Designing a nanobody against a FeoA-like protein from Oerskovia

The target is the ferrous iron transporter FeoA-like domain-containing protein from Oerskovia, possibly a single domain of it: MNLAEVPPGTHVVLTSARAGARLTPTSDVRLRELGLRPGAGVTVALRTPFGGRVVLVGRRRIALDAATVRRFETAP

The starting binder is a nanobody: QVQLVESGGGLVQAGGSLRLSCAASGSSISLIVVGWYRQAPGKQRELVAAIFAVSPNKYADSVKGRFTLSRDNAKNTVYLQMNSLKPEDTAVYYCNVIAEREYWGQGTQVTVSS

This is the structural model for those sequences.
């Protein structure tokens, strides 16, 4: 189940990031700096315009667009 | 408590430009989504543009290439630069922030004359 398929209010663990080819290497570094890496606990909080999500990672709320959230695989 | 104040609206001739501002207080906007919506008389409110933490800005098809979002984290403000304005861009423009919940500004009127 990718992160876009996770219902709001649900906590998951990121397992991997797919090679989506739509993100730049700089974006991958930035995502990891924000805590979005394999093994991270993430809660999906809210939906955004254009199909994105607000997620909770550590103490941060981060608004991710649809392409970015579809890239992350998750497990319970 | 997040408060949003829009400014920069007004009357402009077709082909002209305006820059809208959405100044936020009460919370940082650096990692959250900020969106602009507009509502013309007799029409439903429509999404215009949104800025995200780590990705390209998104735009409605009707404004792509003419409107540009930017963010000034030091001023906690988002700007919507509107170029090549058309009469059909006439609307009240609303700033929207999604943080722990959704927040809206009061709206700013944009009127584009032919």
């Amino acid at each position: 189940m990718n992160l876009a398929e996770v219902p709001p209010g649900t906590h998951v663990v990121l397992t991997s990031a797919r090679a989506g080819a739509r993100l730049t290497p700089t974006s991958d570094v930035r995502l990891r700096e924000l805590g979005l890496r394999p093994g991270a606990g993430v809660t999906v909080a809210l939906r955004t315009p254009f199909g994105g999500r607000v997620v909770l990672v550590g103490r941060r709320r981060i608004a991710l667009d649809a392409a970015t959230v579809r890239r992350f695989e998750t497990a319970p | 408590q997040v408060q949003l104040v829009e400014s920069g609206g007004g009357l402009v001739q077709a082909g002209g430009s305006l820059r809208l501002s959405c100044a936020a207080s009460g919370s940082s906007i650096s990692l959250i989504v900020v969106g602009w919506y507009r509502q013309a008389p007799g029409k439903q409110r429509e999404l215009v543009a949104a800025i995200f933490a780590v990705s390209p800005n998104k735009y409605a098809d009707s404004v792509k290439g003419r409107f540009t979002l930017s963010r000034d984290n030091a001023k906690n403000t988002v700007y919507l630069q509107m170029n090549s304005l058309k009469p059909e861009d006439t609307a009240v423009y609303y700033c929207n922030v999604i943080a722990e919940r959704e927040y809206w500004g009061q709206g700013t009127q944009v009127t584009v004359s032919s």

Residues are numbered sequentially along each chain, not by an antibody scheme. All structures and outcomes here are computed, and none has been checked by experiment.

The site on the target includes strand residues Leu46 to Pro49, Val54 and Arg60 to Leu64, loop residues Phe50 and Asp65, and helical residues Ser27, Arg30, Leu31, Leu34 and Thr68. The nanobody meets it with its three binding loops, CDR1, CDR2 and CDR3, and with its framework residue Leu47. Each candidate is made from the best design so far, called the parent, and compared with it. Substitutions are always in the binder.

1. What happens when Val33 in CDR1 changes to Ala and Lys58 in CDR2 to Asn? Prediction: the pair is computed to be favorable. Val33 touches the target's Thr48, Pro49 and Ala63, whereas Ala keeps only Thr48. Asn58 stays against the target's Phe50 but gives up the lysine's salt bridge to Asp65. The binder's Ile98 now reaches target Thr48, and its Leu31 leaves target Arg60. Smaller side chains may let the binder settle differently, but the contacts do not clearly explain the gain, and neither substitution can take the credit alone. This candidate becomes the parent.

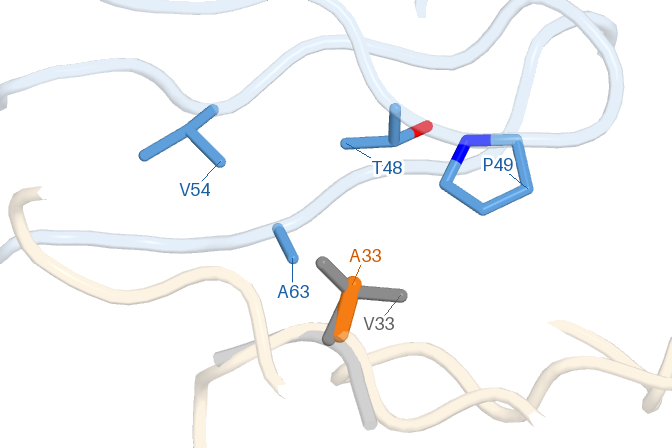
Val33 to Ala beside target Thr48, Pro49, Val54 and Ala63, with the old side chain gray, the new one orange and the target's residues blue. In every panel, a dashed line is a polar contact in that particular model; the description keeps to bonds found in a majority of the models.

2. How does the design fare with Leu31 to Gln in CDR1 and Ala99 to Ser in CDR3? Prediction: affinity falls. The binder's Leu31 rests against the target's Leu34 and Ile62. Gln keeps the backbone hydrogen bond to target Ala63 but loses that nonpolar packing, with no new bond in return. Position 99 only grazes the target as either Ala or Ser, so the glutamine is the likelier cause. The parent stays.

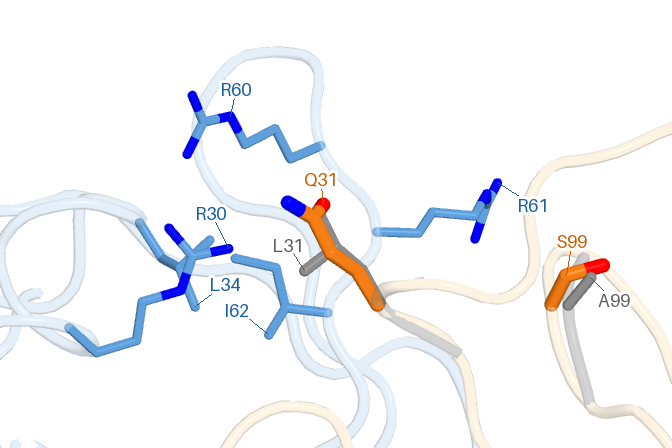
Leu31 to Gln and Ala99 to Ser, with target Arg30, Leu34, Arg60, Arg61 and Ile62.

3. What follows from Phe52 to Trp in CDR2, together with Ala99 to Leu? Prediction: a large loss. In the parent, the Phe52 ring lies against the target's Thr48, Ala63, Leu64 and Asp65, while Ala99 sits at the fringe near target Leu46, Val54 and Arg61. The candidate cannot be placed reliably on the target, so there are no new contacts to read. Both side chains grow, and either might crowd the interface.

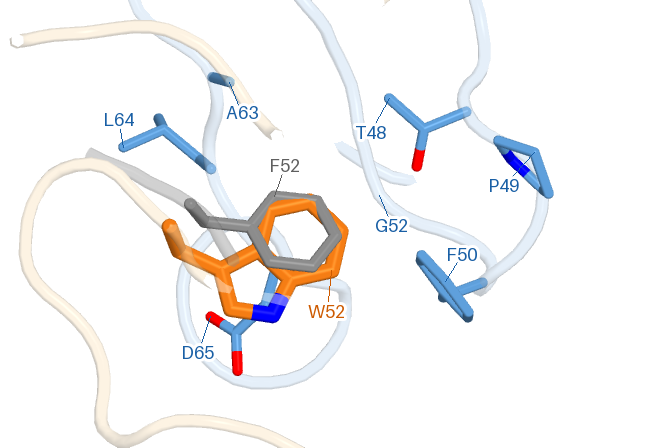
Phe52 to Trp, with target Thr48, Pro49, Phe50, Gly52, Ala63, Leu64 and Asp65.

4. What about Phe52 to Asn with Asn58 to Met, both in CDR2? Prediction: this is computed to be strongly unfavorable. Asn52 still touches the target's Ala63 and Leu64 but no longer reaches Thr48 or Asp65. Met58 meets target Phe50 as Asn did, and the binder's Ala50 picks up target Pro49. A small polar amide probably covers the surface poorly compared with a phenyl ring, though the methionine may contribute too.

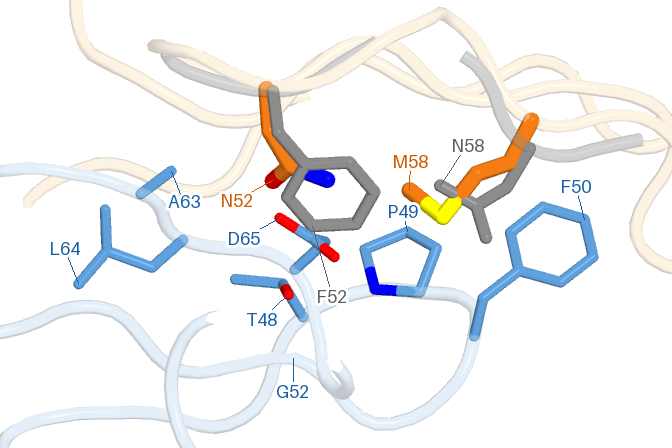
Phe52 to Asn and Asn58 to Met, with target Thr48, Pro49, Phe50, Gly52, Ala63, Leu64 and Asp65.

5. How do Ala50 to Lys and Tyr59 to Trp, also in CDR2, affect binding? Prediction: affinity falls sharply. The parent's Ala50 sits against the ring of the target's Phe50, which Tyr59 hardly reaches. No dependable bound structure emerges for the candidate. A long, charged lysine may fit badly where a methyl group meets that ring, but its effect cannot be separated from the tryptophan's.

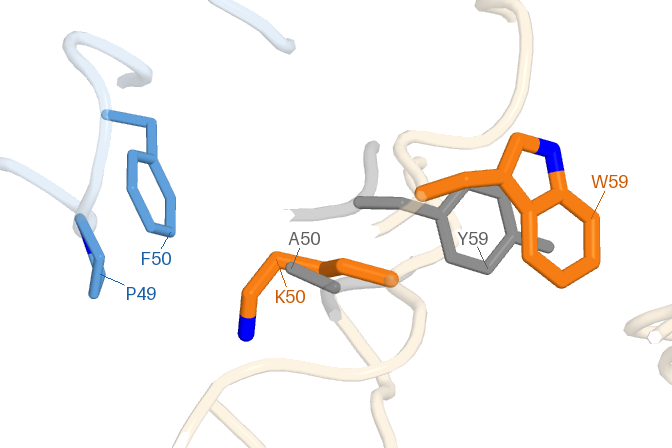
Ala50 to Lys and Tyr59 to Trp, with target Pro49 and Phe50.

6. What does Ala33 to Pro do on its own? Prediction: a large loss. Ala33 contacts the target's Thr48, and with Pro the binder's placement becomes uncertain. Proline restricts the backbone and removes its amide hydrogen, so it may distort the strand at the end of CDR1. The parent keeps its alanine.

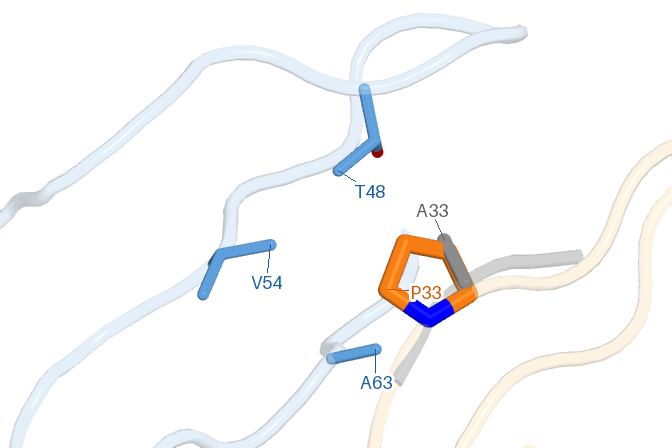
Ala33 to Pro, with target Thr48, Val54 and Ala63.

7. What if Asn58 returns to Lys while Ile98 in CDR3 changes to Met? Prediction: affinity is essentially unchanged. Lys58 restores the salt bridge to the target's Asp65. The binder's Ser55 gains hydrogen bonds to target Thr68 and the Asp65 backbone, and its Ala50 reaches target Pro49. Meanwhile Met98 keeps only target Leu46, where Ile also touched Thr48 and Pro49. The added polar bonds and the lost packing may cancel, or both may matter little. Neither substitution is carried forward.

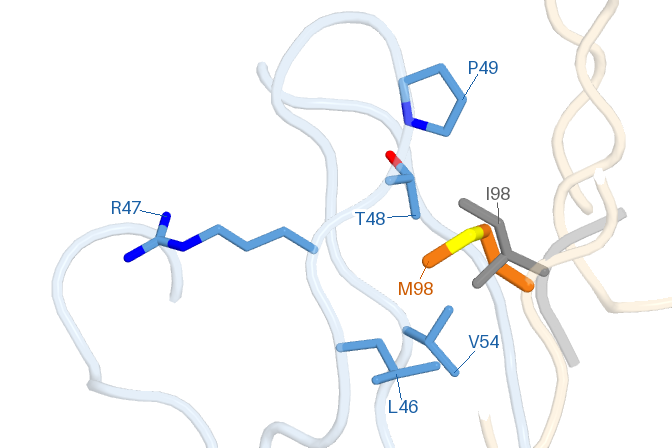
Ile98 to Met, with target Leu46, Arg47, Thr48, Pro49 and Val54.

8. Where do Phe52 to Glu and Tyr59 to Ile leave the design? Prediction: the combination is computed to be unfavorable. Glu52 retains the ring's contacts with target Ala63, Leu64 and Asp65, and forms a hydrogen bond to Thr48. However, it brings a negative charge close to the acidic Asp65, which is a plausible cost. The binder's Val54 also loses target Ser27, and its Ile98 loses target Thr48. Position 59 remains marginal to the interface.

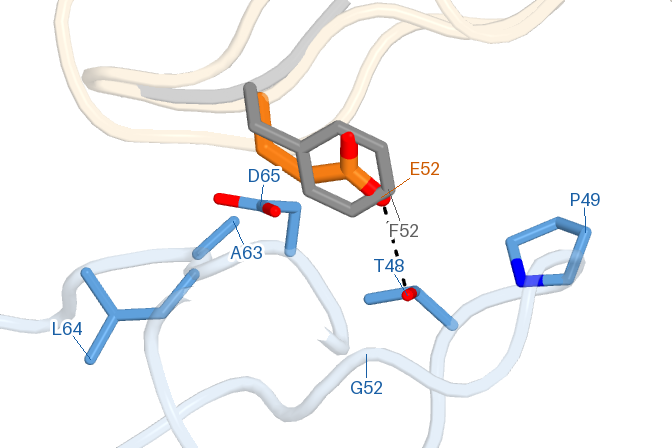
Phe52 to Glu, with target Thr48, Pro49, Gly52, Ala63, Leu64 and Asp65.

9. And what of Phe52 to Arg alone? Prediction: affinity drops steeply. Arg52 forms a hydrogen bond to the backbone of target Pro49 and touches Ala63 and Asp65, but it loses Thr48 and Leu64 and makes no salt bridge. New contacts from binder Ala50 to target Pro49, and from binder Glu100 to target Arg61, do not compensate. This lone substitution suggests that the spot suits a compact nonpolar ring better than a flexible charged chain, even with an aspartate nearby.

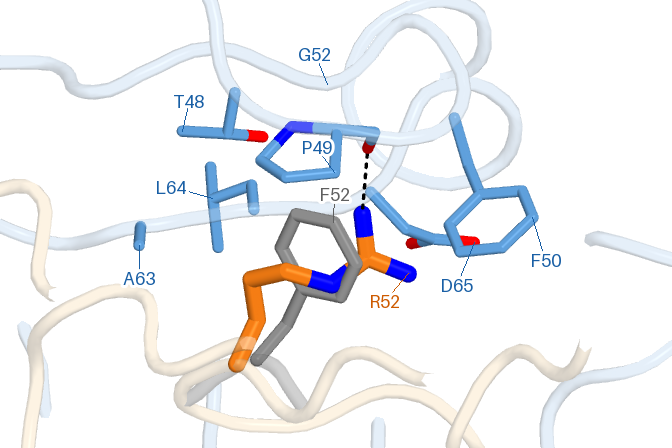
Phe52 to Arg, with target Thr48, Pro49, Phe50, Gly52, Ala63, Leu64 and Asp65.

10. How does Leu31 to Trp compare with the parent? Prediction: a loss. Like Leu, Trp touches the target's Leu34 and Ile62 and keeps the backbone hydrogen bond to Ala63. The contacts therefore do not explain the result. The bulky indole may simply fit less comfortably while reaching nothing new.

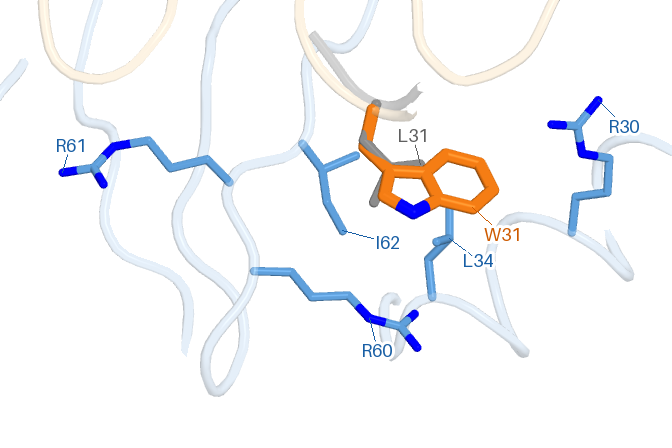
Leu31 to Trp, with target Arg30, Leu34, Arg60, Arg61 and Ile62.

11. What comes of Phe52 to Asp combined with Tyr59 to Asp? Prediction: the change is computed to be highly unfavorable. The candidate has no trustworthy position on the target. The ring that covered target Thr48, Ala63 and Leu64 gives way to a short acid that could repel Asp65. Losing Tyr59 might also unsettle the nanobody itself, so the cost cannot be assigned to one position.

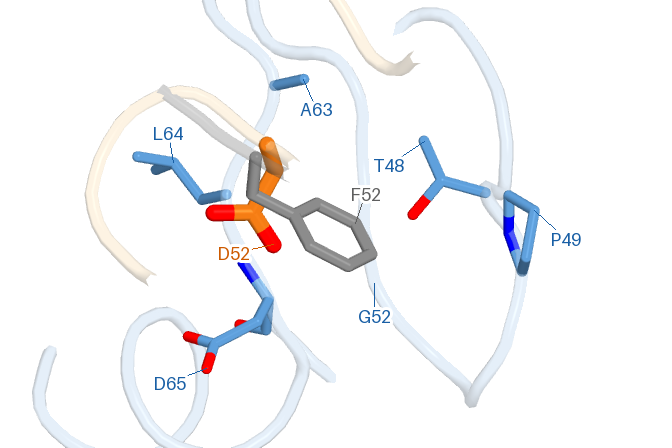
Phe52 to Asp, with target Thr48, Pro49, Gly52, Ala63, Leu64 and Asp65.

12. What is the effect of Ala50 to Thr? Prediction: no appreciable change in affinity. Thr lies against the target's Phe50 just as Ala does, and the binder's Leu31 regains contact with target Arg60. There seems to be room for a slightly larger uncharged side chain here, but no reward for it. The parent retains Ala50.

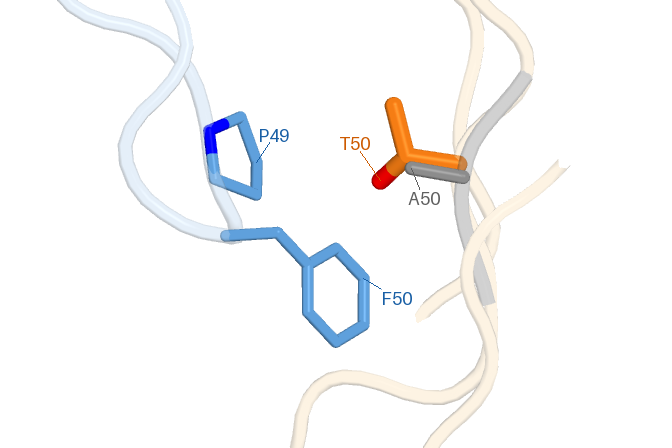
Ala50 to Thr, with target Pro49 and Phe50.

13. How does the binder respond to Phe52 to Leu and Ile98 to Val? Prediction: a large loss. In the parent, Phe52 covers the target's Thr48 and Ala63 to Asp65, and Ile98 covers Leu46, Thr48 and Pro49. With both side chains trimmed, the bound arrangement is too uncertain to interpret. Both remain hydrophobic, which suggests that size and shape matter at one or both positions.

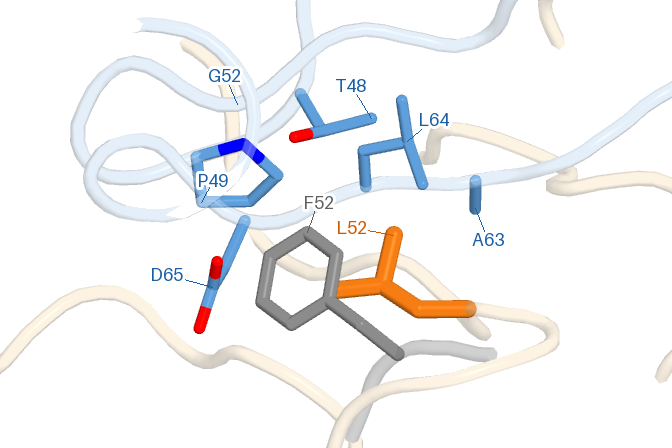
Phe52 to Leu, with target Thr48, Pro49, Gly52, Ala63, Leu64 and Asp65.

14. What happens with Ala50 to Glu and Phe52 to Asn? Prediction: affinity falls a long way. Again no reliable complex is obtained. Asn52 already appeared in the much weaker prediction for candidate 4, and Glu50 would put a charge where Ala meets the target's Phe50. Either could undermine this largely nonpolar patch.

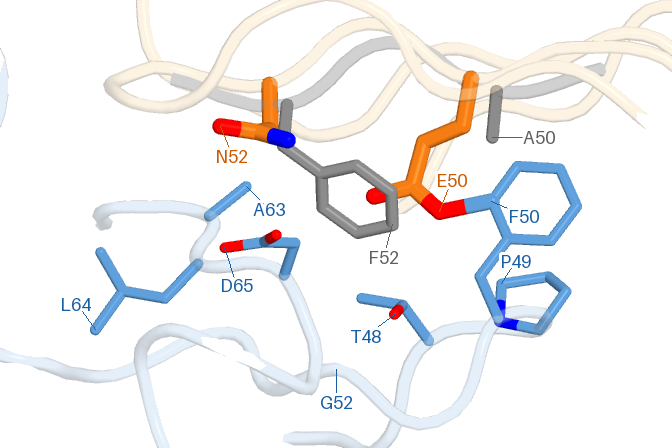
Phe52 to Asn and Ala50 to Glu, with target Thr48, Pro49, Phe50, Gly52, Ala63, Leu64 and Asp65.

15. What does Ile32 to Leu in CDR1 do? Prediction: a large gain. Ile32 only brushes the target's Arg61 and Ala63, whereas Leu settles against Arg61. The binder's Ala50 also gains target Pro49, and its Ile98 gains target Val54. The two isomers differ in where they branch, and moving the branch away from the backbone probably lets Leu meet the arginine and seats the binder more snugly. The gain belongs to this single substitution, and the candidate becomes the parent.

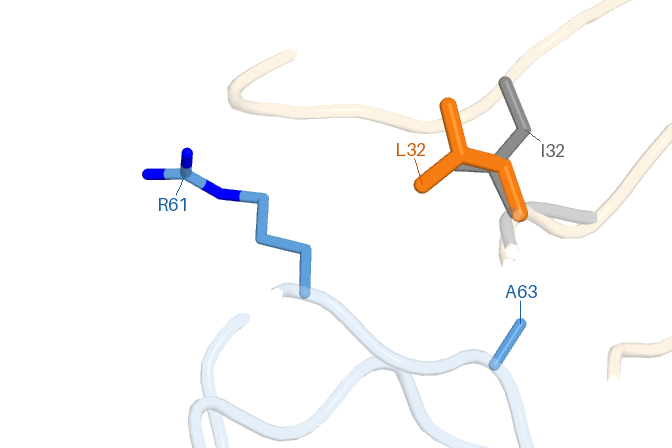
Ile32 to Leu, with target Arg61 and Ala63.

16. How do Ala53 to Pro and Asn57 to Pro in CDR2 turn out? Prediction: the pair is computed to be favorable. Ala53 makes a backbone hydrogen bond with the target's Ala63, and Pro gives up that bond and rests against the same residue instead. Position 57 has no lasting target contact before or after, and the binder's Ile98 loses target Thr48. Since the contacts show little improvement, the prolines may help by stiffening the loop in its bound shape, though their shares are unknown. Both are carried into the new parent.

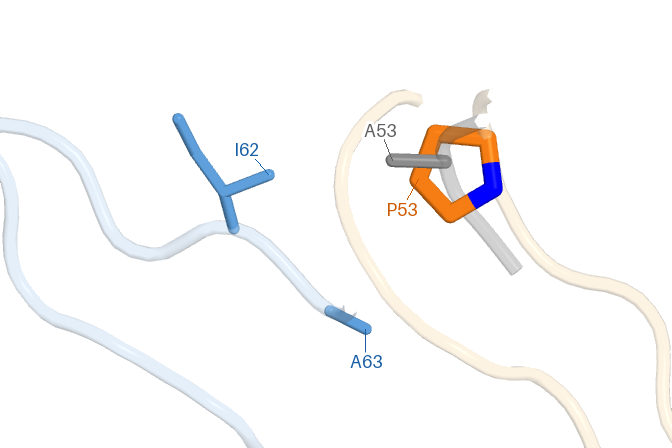
Ala53 to Pro, with target Ile62 and Ala63.

17. What does Leu31 to Thr bring? Prediction: affinity stays about level. In this parent, Leu31 touches the target's Leu34, Arg60 and Ile62. Thr keeps Ile62 and the backbone bond to Ala63, loses Leu34 and Arg60, and adds a hydrogen bond to the backbone of target Arg61. That bond may repay the lost packing, as nothing did for Gln in candidate 2. Leu31 is retained.

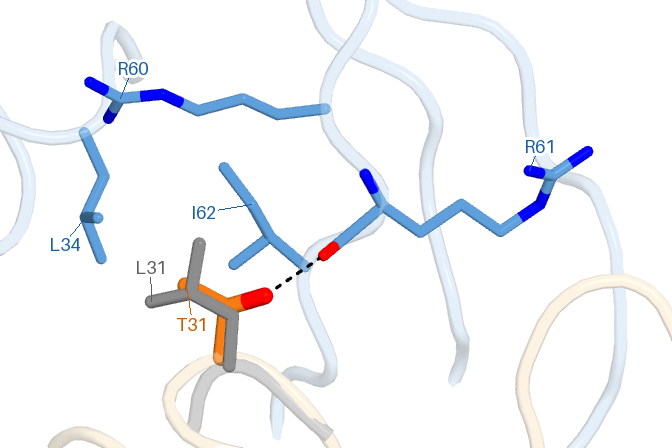
Leu31 to Thr, with target Leu34, Arg60, Arg61 and Ile62.

The best design overall is candidate 16: QVQLVESGGGLVQAGGSLRLSCAASGSSISLLAVGWYRQAPGKQRELVAAIFPVSPPNYADSVKGRFTLSRDNAKNTVYLQMNSLKPEDTAVYYCNVIAEREYWGQGTQVTVSS

It carries Ile32 to Leu, Val33 to Ala, Ala53 to Pro, Asn57 to Pro and Lys58 to Asn. It is predicted to bind far better than the starting nanobody, and its interface is modelled with confidence.

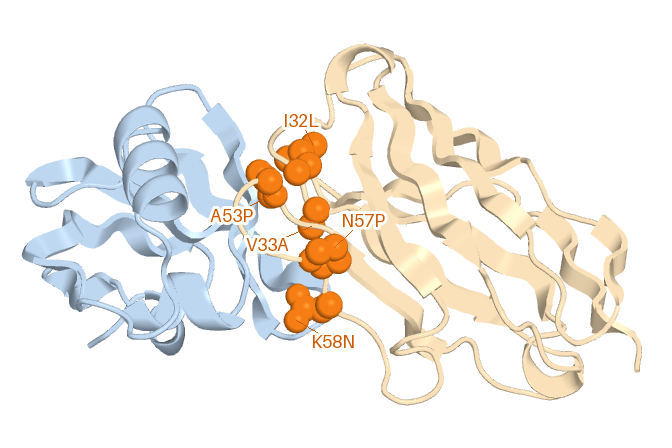
The whole final complex, with the target pale blue, the binder pale orange and the side chains that differ from the start as orange spheres.

For this target, the predictions favor closely fitted, mostly nonpolar side chains. Binder position 52 is best as Phe, spanning target Thr48 and Ala63 to Asp65. Every candidate that replaces it does worse, although only Arg is tried alone. Position 32 favors Leu over Ile beside target Arg61. Position 31 bonds through its backbone to target Ala63 and accepts either Leu for packing or Thr with a compensating hydrogen bond.

Around the target's Thr48, Pro49 and Phe50, the predictions favor small residues, namely Ala at binder position 33 and Ala or Thr at 50, with binder Leu47 and Asn58 alongside. The binder's Ile98 covers target Leu46 and Val54, its Val54 meets target Ser27 and Leu31, and its Ser55 bonds to target Asp65. A salt bridge from position 58 appears dispensable, and prolines at 53 and 57 are favored as a pair.

The predictions argue against Pro at binder position 33, Trp at 31 and Arg at 52. Less directly, because the evidence comes from paired substitutions, they also disfavor other replacements at 52, Gln at 31 and long charged side chains at 50.